Designing a minibinder for a Holdemanella HIT family protein

The target is a HIT family protein from Holdemanella.

Target sequence: MKNQNCAYCMEGELVAAFEIKICELESSKVYLFKEQSYMGRVIVAHKKHVSEIVEKRAIPMGDINNIACAMHEIFNPDKVNYGAYGDTVHHHLHVVSKYKDGYEWGWCIRYESWC

Starting binder: SSESNMEPLKIGLKIEIYLLIKENGKSKKEEKRIKKKAKKAEKKIAKESGIKLSEKEQDELVDEMYEIVVQIIKEDN

Modelled complex:
């Protein structure tokens, strides 16, 4: 279901301010994050407005696996991190490549405010 | 520099092309479809990044990124 007040459902100004949609997968939309301190940072948002992370089919594991493979194959990171910080009402994930002596290694994914 | 402006474009294209190949395969028929979708994404990223490319430059970049991703996938097999 789409929610008229949800930026990801409506692909509104808030999403467009920070992100560029680059493709759609089975259940998710993939956005390139405009700020690339984490090289290759993407946002994965559900095609439907789903706010509960407990729903196991909200983003199918196949979509997540394909994105994780893409990060490893293209960017050769030491680790890929995923962040779904609980204040968000639309189910989405930040997916980042991290390097051992690189940007923010050892910390949560940096966003304007975190933890 | 103009090279730094191109990085989001190249990054976005590689990610999209990789994901589309994994979803649909890389036959000649699918290659044509994937490049067509990649060109759409290229236009979005270029517009948001203030990058202007001719139609020829757009086609050449998509072709280049496609070949890079195909090589990445081959080496992983």
């Amino acid at each position: 279901m789409k929610n008229q007040n949800c930026a990801y459902c409506m692909e509104g100004e808030l999403v467009a301010a920070f992100e560029i949609k680059i493709c759609e997968l089975e259940s998710s939309k993939v956005y390139l994050f405009k700020e690339q301190s984490y090289m290759g940072r993407v946002i994965v948002a559900h095609k439907k407005h789903v706010s509960e992370i407990v729903e196991k089919r909200a983003i199918p594991m196949g979509d997540i696996n394909n994105i994780a493979c893409a990060m490893h194959e293209i960017f050769n990171p030491d680790k890929v991190n995923y962040g779904a910080y609980g204040d968000t009402v639309h189910h989405h994930l930040h997916v980042v490549s991290k390097y051992k002596d690189g940007y923010e290694w050892g910390w949560c994914i940096r966003y304007e405010s975190w933890c | 520099s103009s090279e730094s402006n191109m990085e989001p474009l190249k990054i976005g294209l590689k990610i999209e092309i990789y994901l589309l190949i994994k979803e649909n395969g890389k036959s000649k028929k699918e290659e044509k479809r994937i490049k067509k979708k990649a060109k759409k994404a290229e236009k979005k990223i270029a517009k948001e990044s203030g990058i202007k490319l001719s139609e020829k430059e757009q086609d050449e970049l998509v072709d280049e990124m496609y070949e890079i991703v195909v090589q990445i996938i081959k080496e992983d097999n």

Every structure and binding outcome here comes from prediction rather than measurement.

Step 1. When you put Y18R into the starting binder, our first baseline, predicted affinity falls. Y18, on binder helix 1, lies against target helix residues C69, A70, E73 and I74. Arginine gains a salt bridge to E73 but loses C69, and binder I15 and E16 also lose contacts. The charge pair apparently cannot replace the ring's packing.

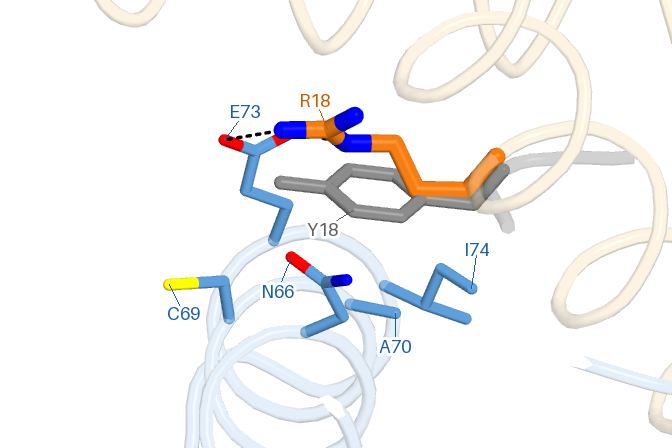
Y18R beside target C69, A70, E73 and I74, with the old side chain gray, the new one orange and target residues blue. Throughout, dashed lines are the polar contacts of just the one model drawn; the text goes by what most predictions agree on, which may be fewer bonds.

Step 2. For K14F+I72N, the predicted outcome is a loss of affinity. On helix 1, phenylalanine extends the lysine's contact with target I74 to A70 and E73. On helix 3, asparagine keeps target E73 but gives up I74. Binder I15 also trades target G40, M71 and F75 for I74. Either substitution could be responsible.

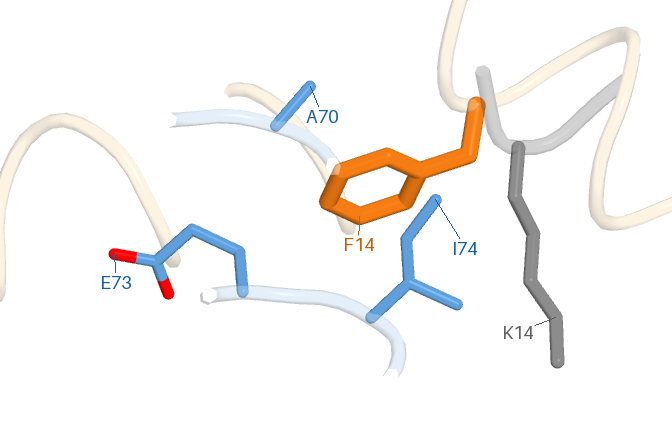
K14F with target A70, E73 and I74.

Step 3. The computed consequence of I11F+E48M is greatly weakened binding. In the baseline, I11 on helix 1 touches target F75, while E48 on helix 2 meets target I20 and forms a salt bridge with K34. The variant cannot be placed reliably, so there are no new contacts to explain the loss.

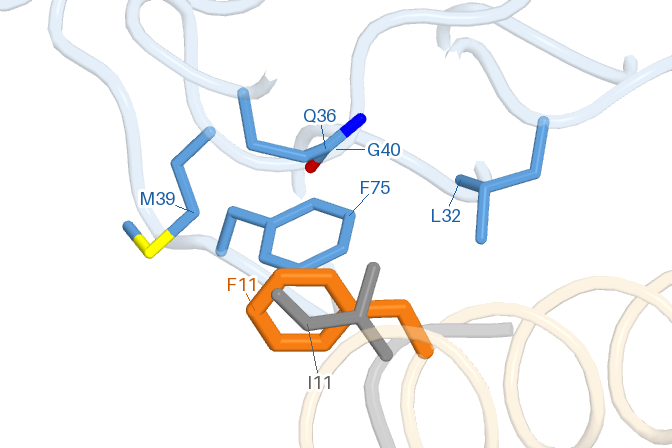
I11F among target L32, Q36, M39, G40 and F75.

Step 4. Binding is evaluated for I15R, which is predicted to hurt it severely. I15, on helix 1, sits in a largely hydrophobic pocket formed by target I22, G40, V42, M71 and F75. Arginine yields no dependable complex, probably because a long, charged side chain is costly to bury there.

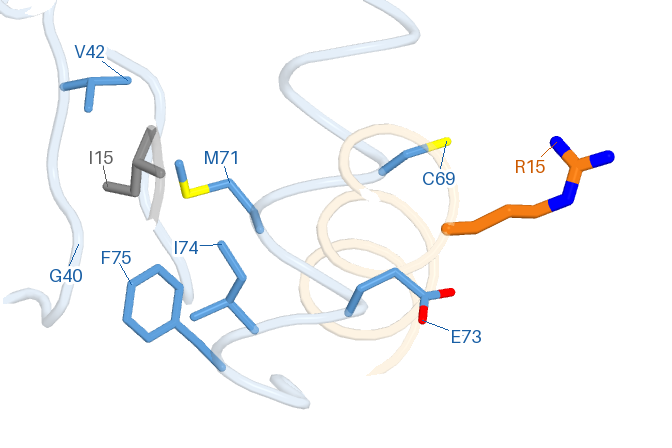
I15R laid onto the baseline pose, near target G40, V42, M71 and F75.

Step 5. Once K44Q is in the sequence, expected affinity is about the same. K44, on helix 2, only grazes target I20 and K21. Glutamine settles against I20, while binder L19 loses target V30. The charge at this edge position seems to matter little, and the baseline stays.

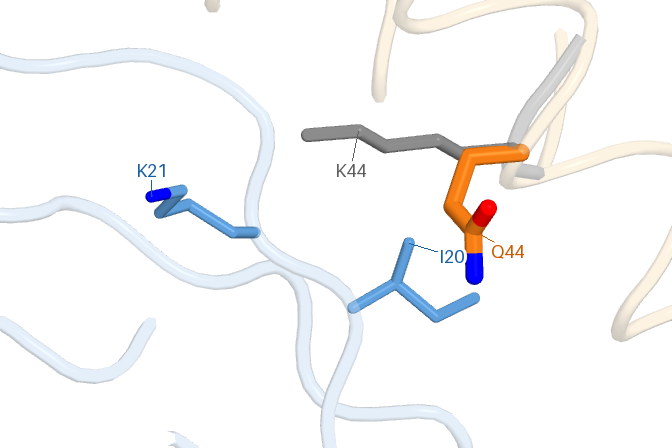
K44Q next to target I20 and K21.

Step 6. When you put Y18I into the binder, modelled affinity roughly holds. Isoleucine keeps target A70, E73 and I74 but loses C69. Binder K22 gains target A70 and a salt bridge to E73, while binder L19 loses target N66. Since arginine also loses C69, hydrophobic character may matter more than that particular contact. The baseline keeps tyrosine.

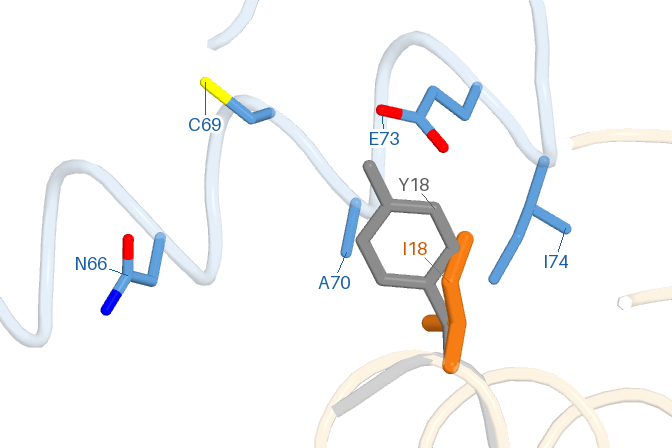
Y18I with target N66, C69, A70, E73 and I74.

Step 7. For E48R, the prediction is essentially no change in affinity. Glutamate pairs with target K34, whereas arginine lies against target C69 and forms a salt bridge with E73. The binder sits differently, so a similar outcome need not mean a similar interface. E48R is not carried forward.

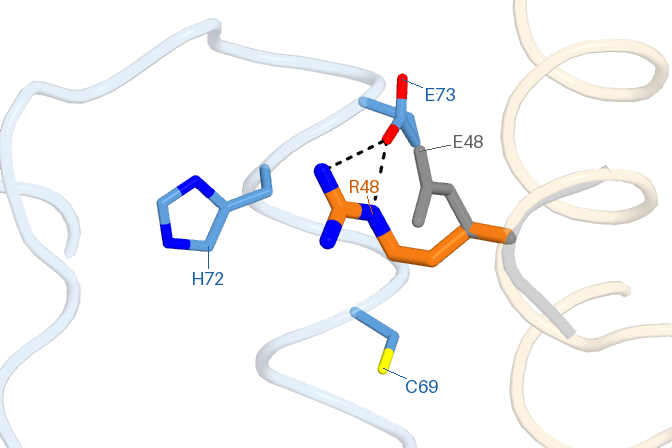
E48R near target C69, H72 and E73, with the old binder laid onto the new pose.

Step 8. The predicted consequence of L19Y is much weaker binding. L19, on helix 1, fits between target strand residues C23 and V30 and helix residues N66 and I67. With tyrosine, no trustworthy arrangement emerges. The space may be too tight for a ring with a polar tip.

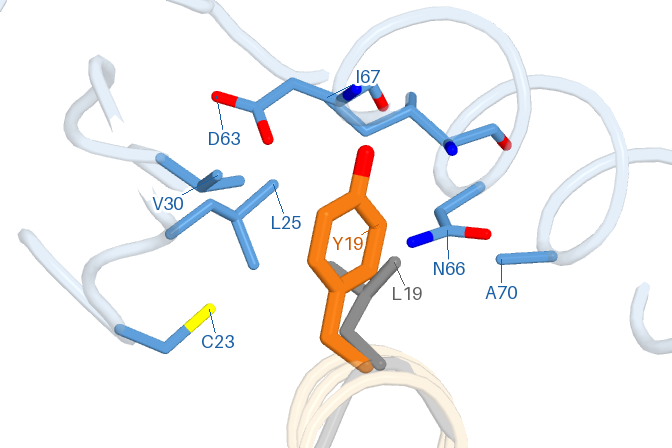
L19Y laid onto the baseline pose, among target C23, V30, N66 and I67.

Step 9. Binding is evaluated for I72N+D76Y, and the pair is predicted to hurt it. On helix 3, position 72 exchanges its packing against target E73 and I74 for a hydrogen bond to the E73 backbone. Tyrosine removes the negative charge of binder D76 beside E73 but finds no lasting contact. Binder I15 also loses target G40, V42 and F75. I72N, shared with step 2, is a suspect, though neither step isolates it.

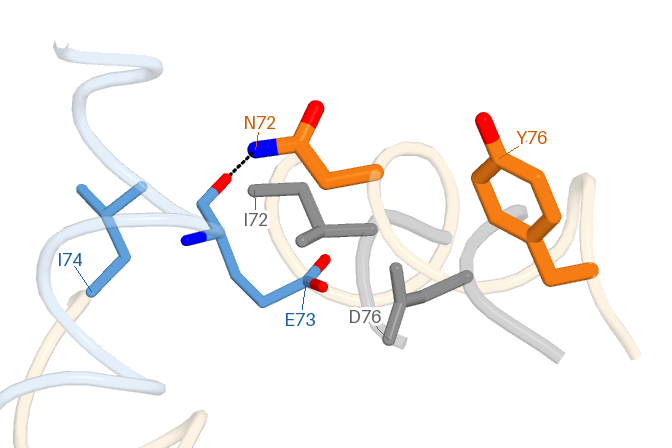
I72N+D76Y with target E73 and I74.

Step 10. Once I45V+E48R is in the sequence, computed affinity is about unchanged. Baseline I45, on helix 2, rests on target I20 and I22. In the variant's different pose, valine touches target E73, and position 48 forms its salt bridge there instead of with K34. This says little about valine at the original site, and the baseline stays.

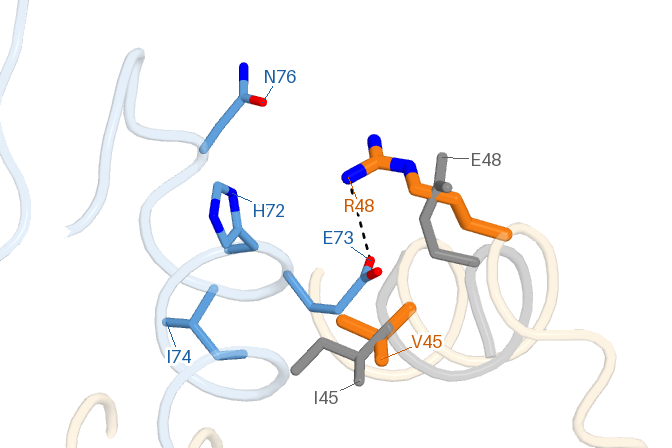
I45V+E48R near target H72, E73 and I74, with the old binder laid onto the new pose.

Step 11. When you put K22R+E48R into the binder, predicted affinity stays about level. Position 22, on helix 1, goes from brushing target N66 to hydrogen bonding with the backbone of target K34, while R48 again pairs with target E73. The pose changes, as with E48R alone, and neither substitution is kept.

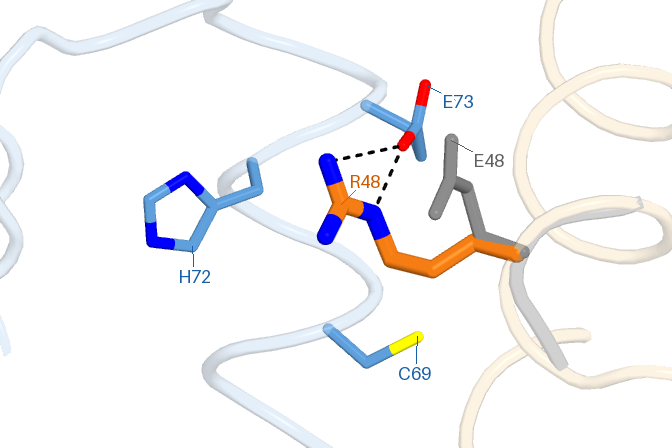
E48R beside target C69, H72 and E73, with the old binder laid onto the new pose.

Step 12. For I11V+K14I, the predicted outcome is a large loss of affinity. These helix 1 positions contact target F75 and I74, respectively, in the baseline. Both new residues are beta-branched, a shape helices tend to disfavor, but without a reliable model of the complex the cause remains open.

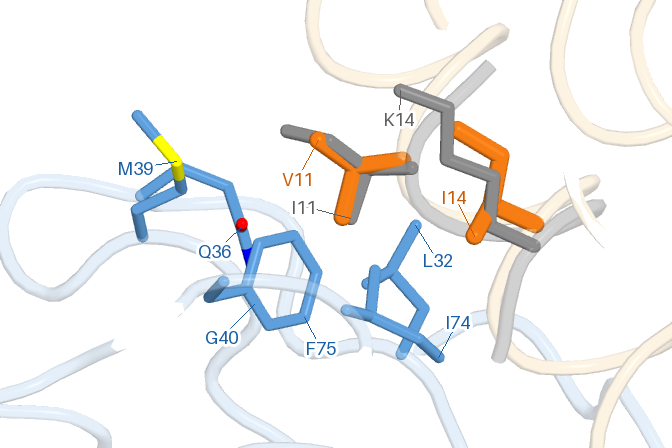
I11V+K14I near target M39, G40, I74 and F75.

Step 13. The modelled consequence of I72W is sharply weakened binding. Isoleucine holds helix 3 against target E73 and I74, whereas the tryptophan variant has no convincing placement. Its large rings may not fit between the two helices.

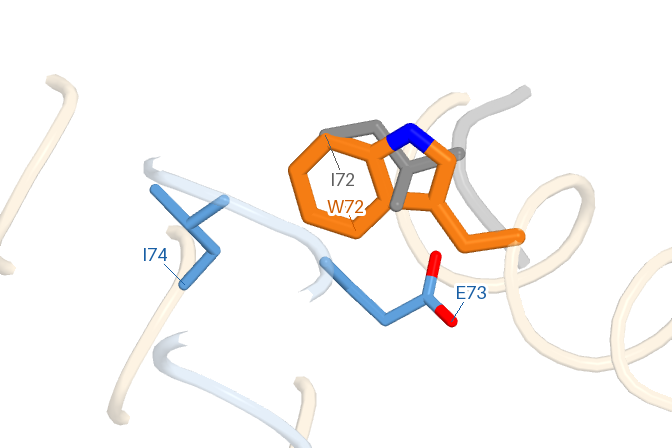
I72W beside target E73 and I74.

Step 14. Binding is evaluated for D76N, which is predicted to help. D76, on helix 3, puts a negative charge close to target E73. Asparagine is nearly the same size and keeps the contact without the charge, so relief of repulsion is the likely explanation. This variant becomes the baseline.

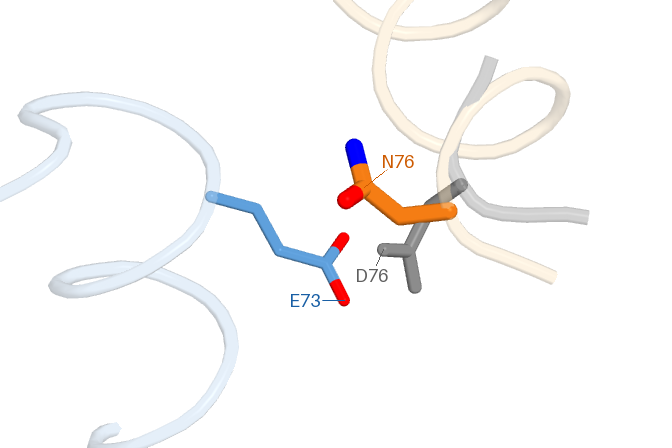
D76N next to target E73.

Step 15. Once I11G+E16A is added, expected affinity is higher. On helix 1, glycine nearly gives up the isoleucine's contact with target F75, while alanine keeps the glutamate's contacts with target I22 and C23. Binder E7 and P8 now reach target M39, and P8 also meets Q36, although binder I15 loses target M71. Smaller side chains may let the helix settle closer, but neither substitution can be credited alone. Both join D76N in the baseline.

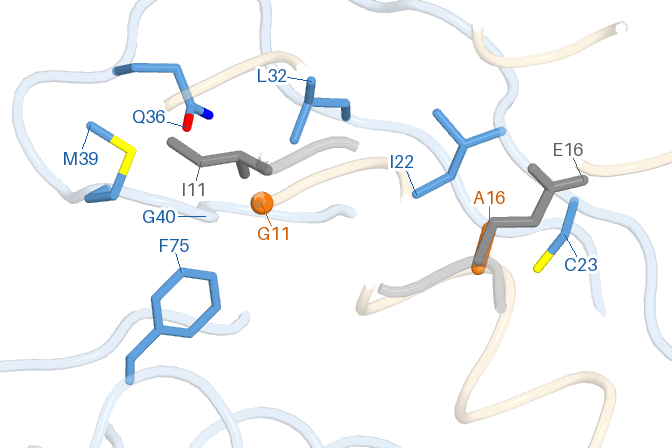
I11G+E16A with target I22, C23, Q36, M39 and F75.

Step 16. When you put S49Y into this baseline, predicted affinity remains much the same. S49, on helix 2, has no consistent target contact. Tyrosine makes a hydrogen bond to the backbone of target K34, which may merely replace one with water. The baseline keeps serine.

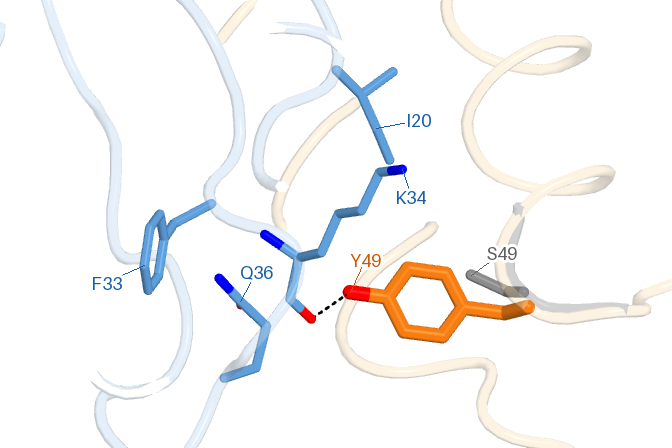
S49Y near target I20, F33, K34 and Q36.

Step 17. For Y18K, the computed outcome is a loss of affinity. In the current baseline, Y18 covers target C69, A70, E73 and I74 and hydrogen bonds to E73. Lysine retains A70 and forms a salt bridge with E73 but loses the other packing, and binder N76 also leaves E73. As with arginine, a charge pair seems a poor exchange for hydrophobic surface, and tyrosine stays.

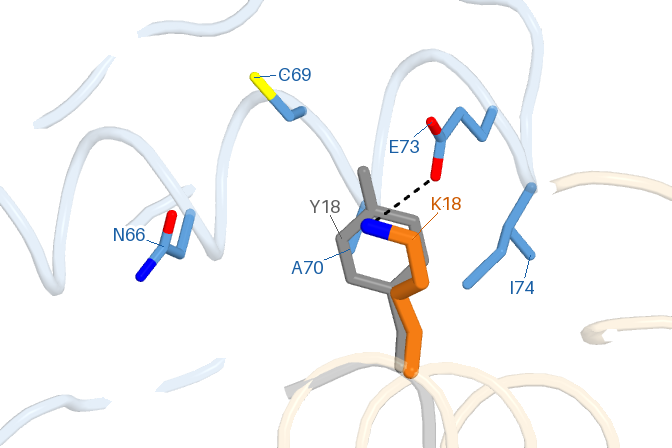
Y18K with target N66, C69, A70, E73 and I74.

The best design overall is I11G+E16A+D76N. It has a confidently modelled interface and is predicted to bind far better than the starting binder.

Final sequence: SSESNMEPLKGGLKIAIYLLIKENGKSKKEEKRIKKKAKKAEKKIAKESGIKLSEKEQDELVDEMYEIVVQIIKENN

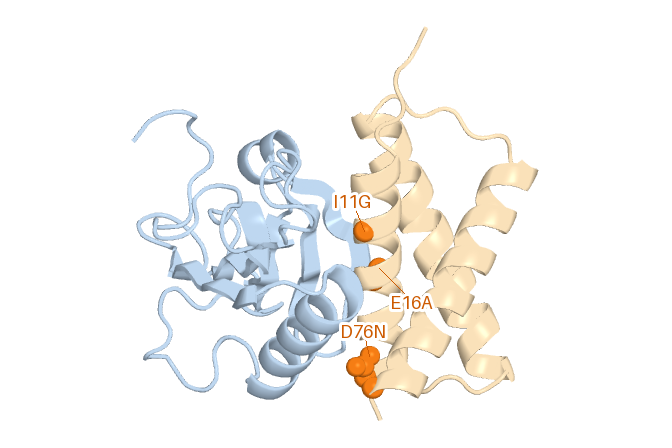
The final complex, with the target pale blue, the binder pale orange and I11G+E16A+D76N as orange spheres.

For this target, the predictions favor a hydrophobic face on binder helix 1. I15 fills the pocket around target I22, V42 and F75, and L19 fits among target C23, V30 and I67. Keep both aliphatic, avoiding arginine at 15 and tyrosine at 19. Binder position 18 accepts tyrosine or isoleucine, whereas lysine and arginine fare worse despite their salt bridges. Small residues at binder positions 11 and 16 are favored as a pair.

The other helices support this face. On helix 2, I45 covers target I20 and I22, and E48 pairs with target K34, while arginine at 48 changes the pose without a predicted gain. On helix 3, the predictions favor a medium-sized hydrophobic residue such as I72 against target I74, and disfavor tryptophan there. At binder position 76 they prefer neutral asparagine to a negative charge beside target E73.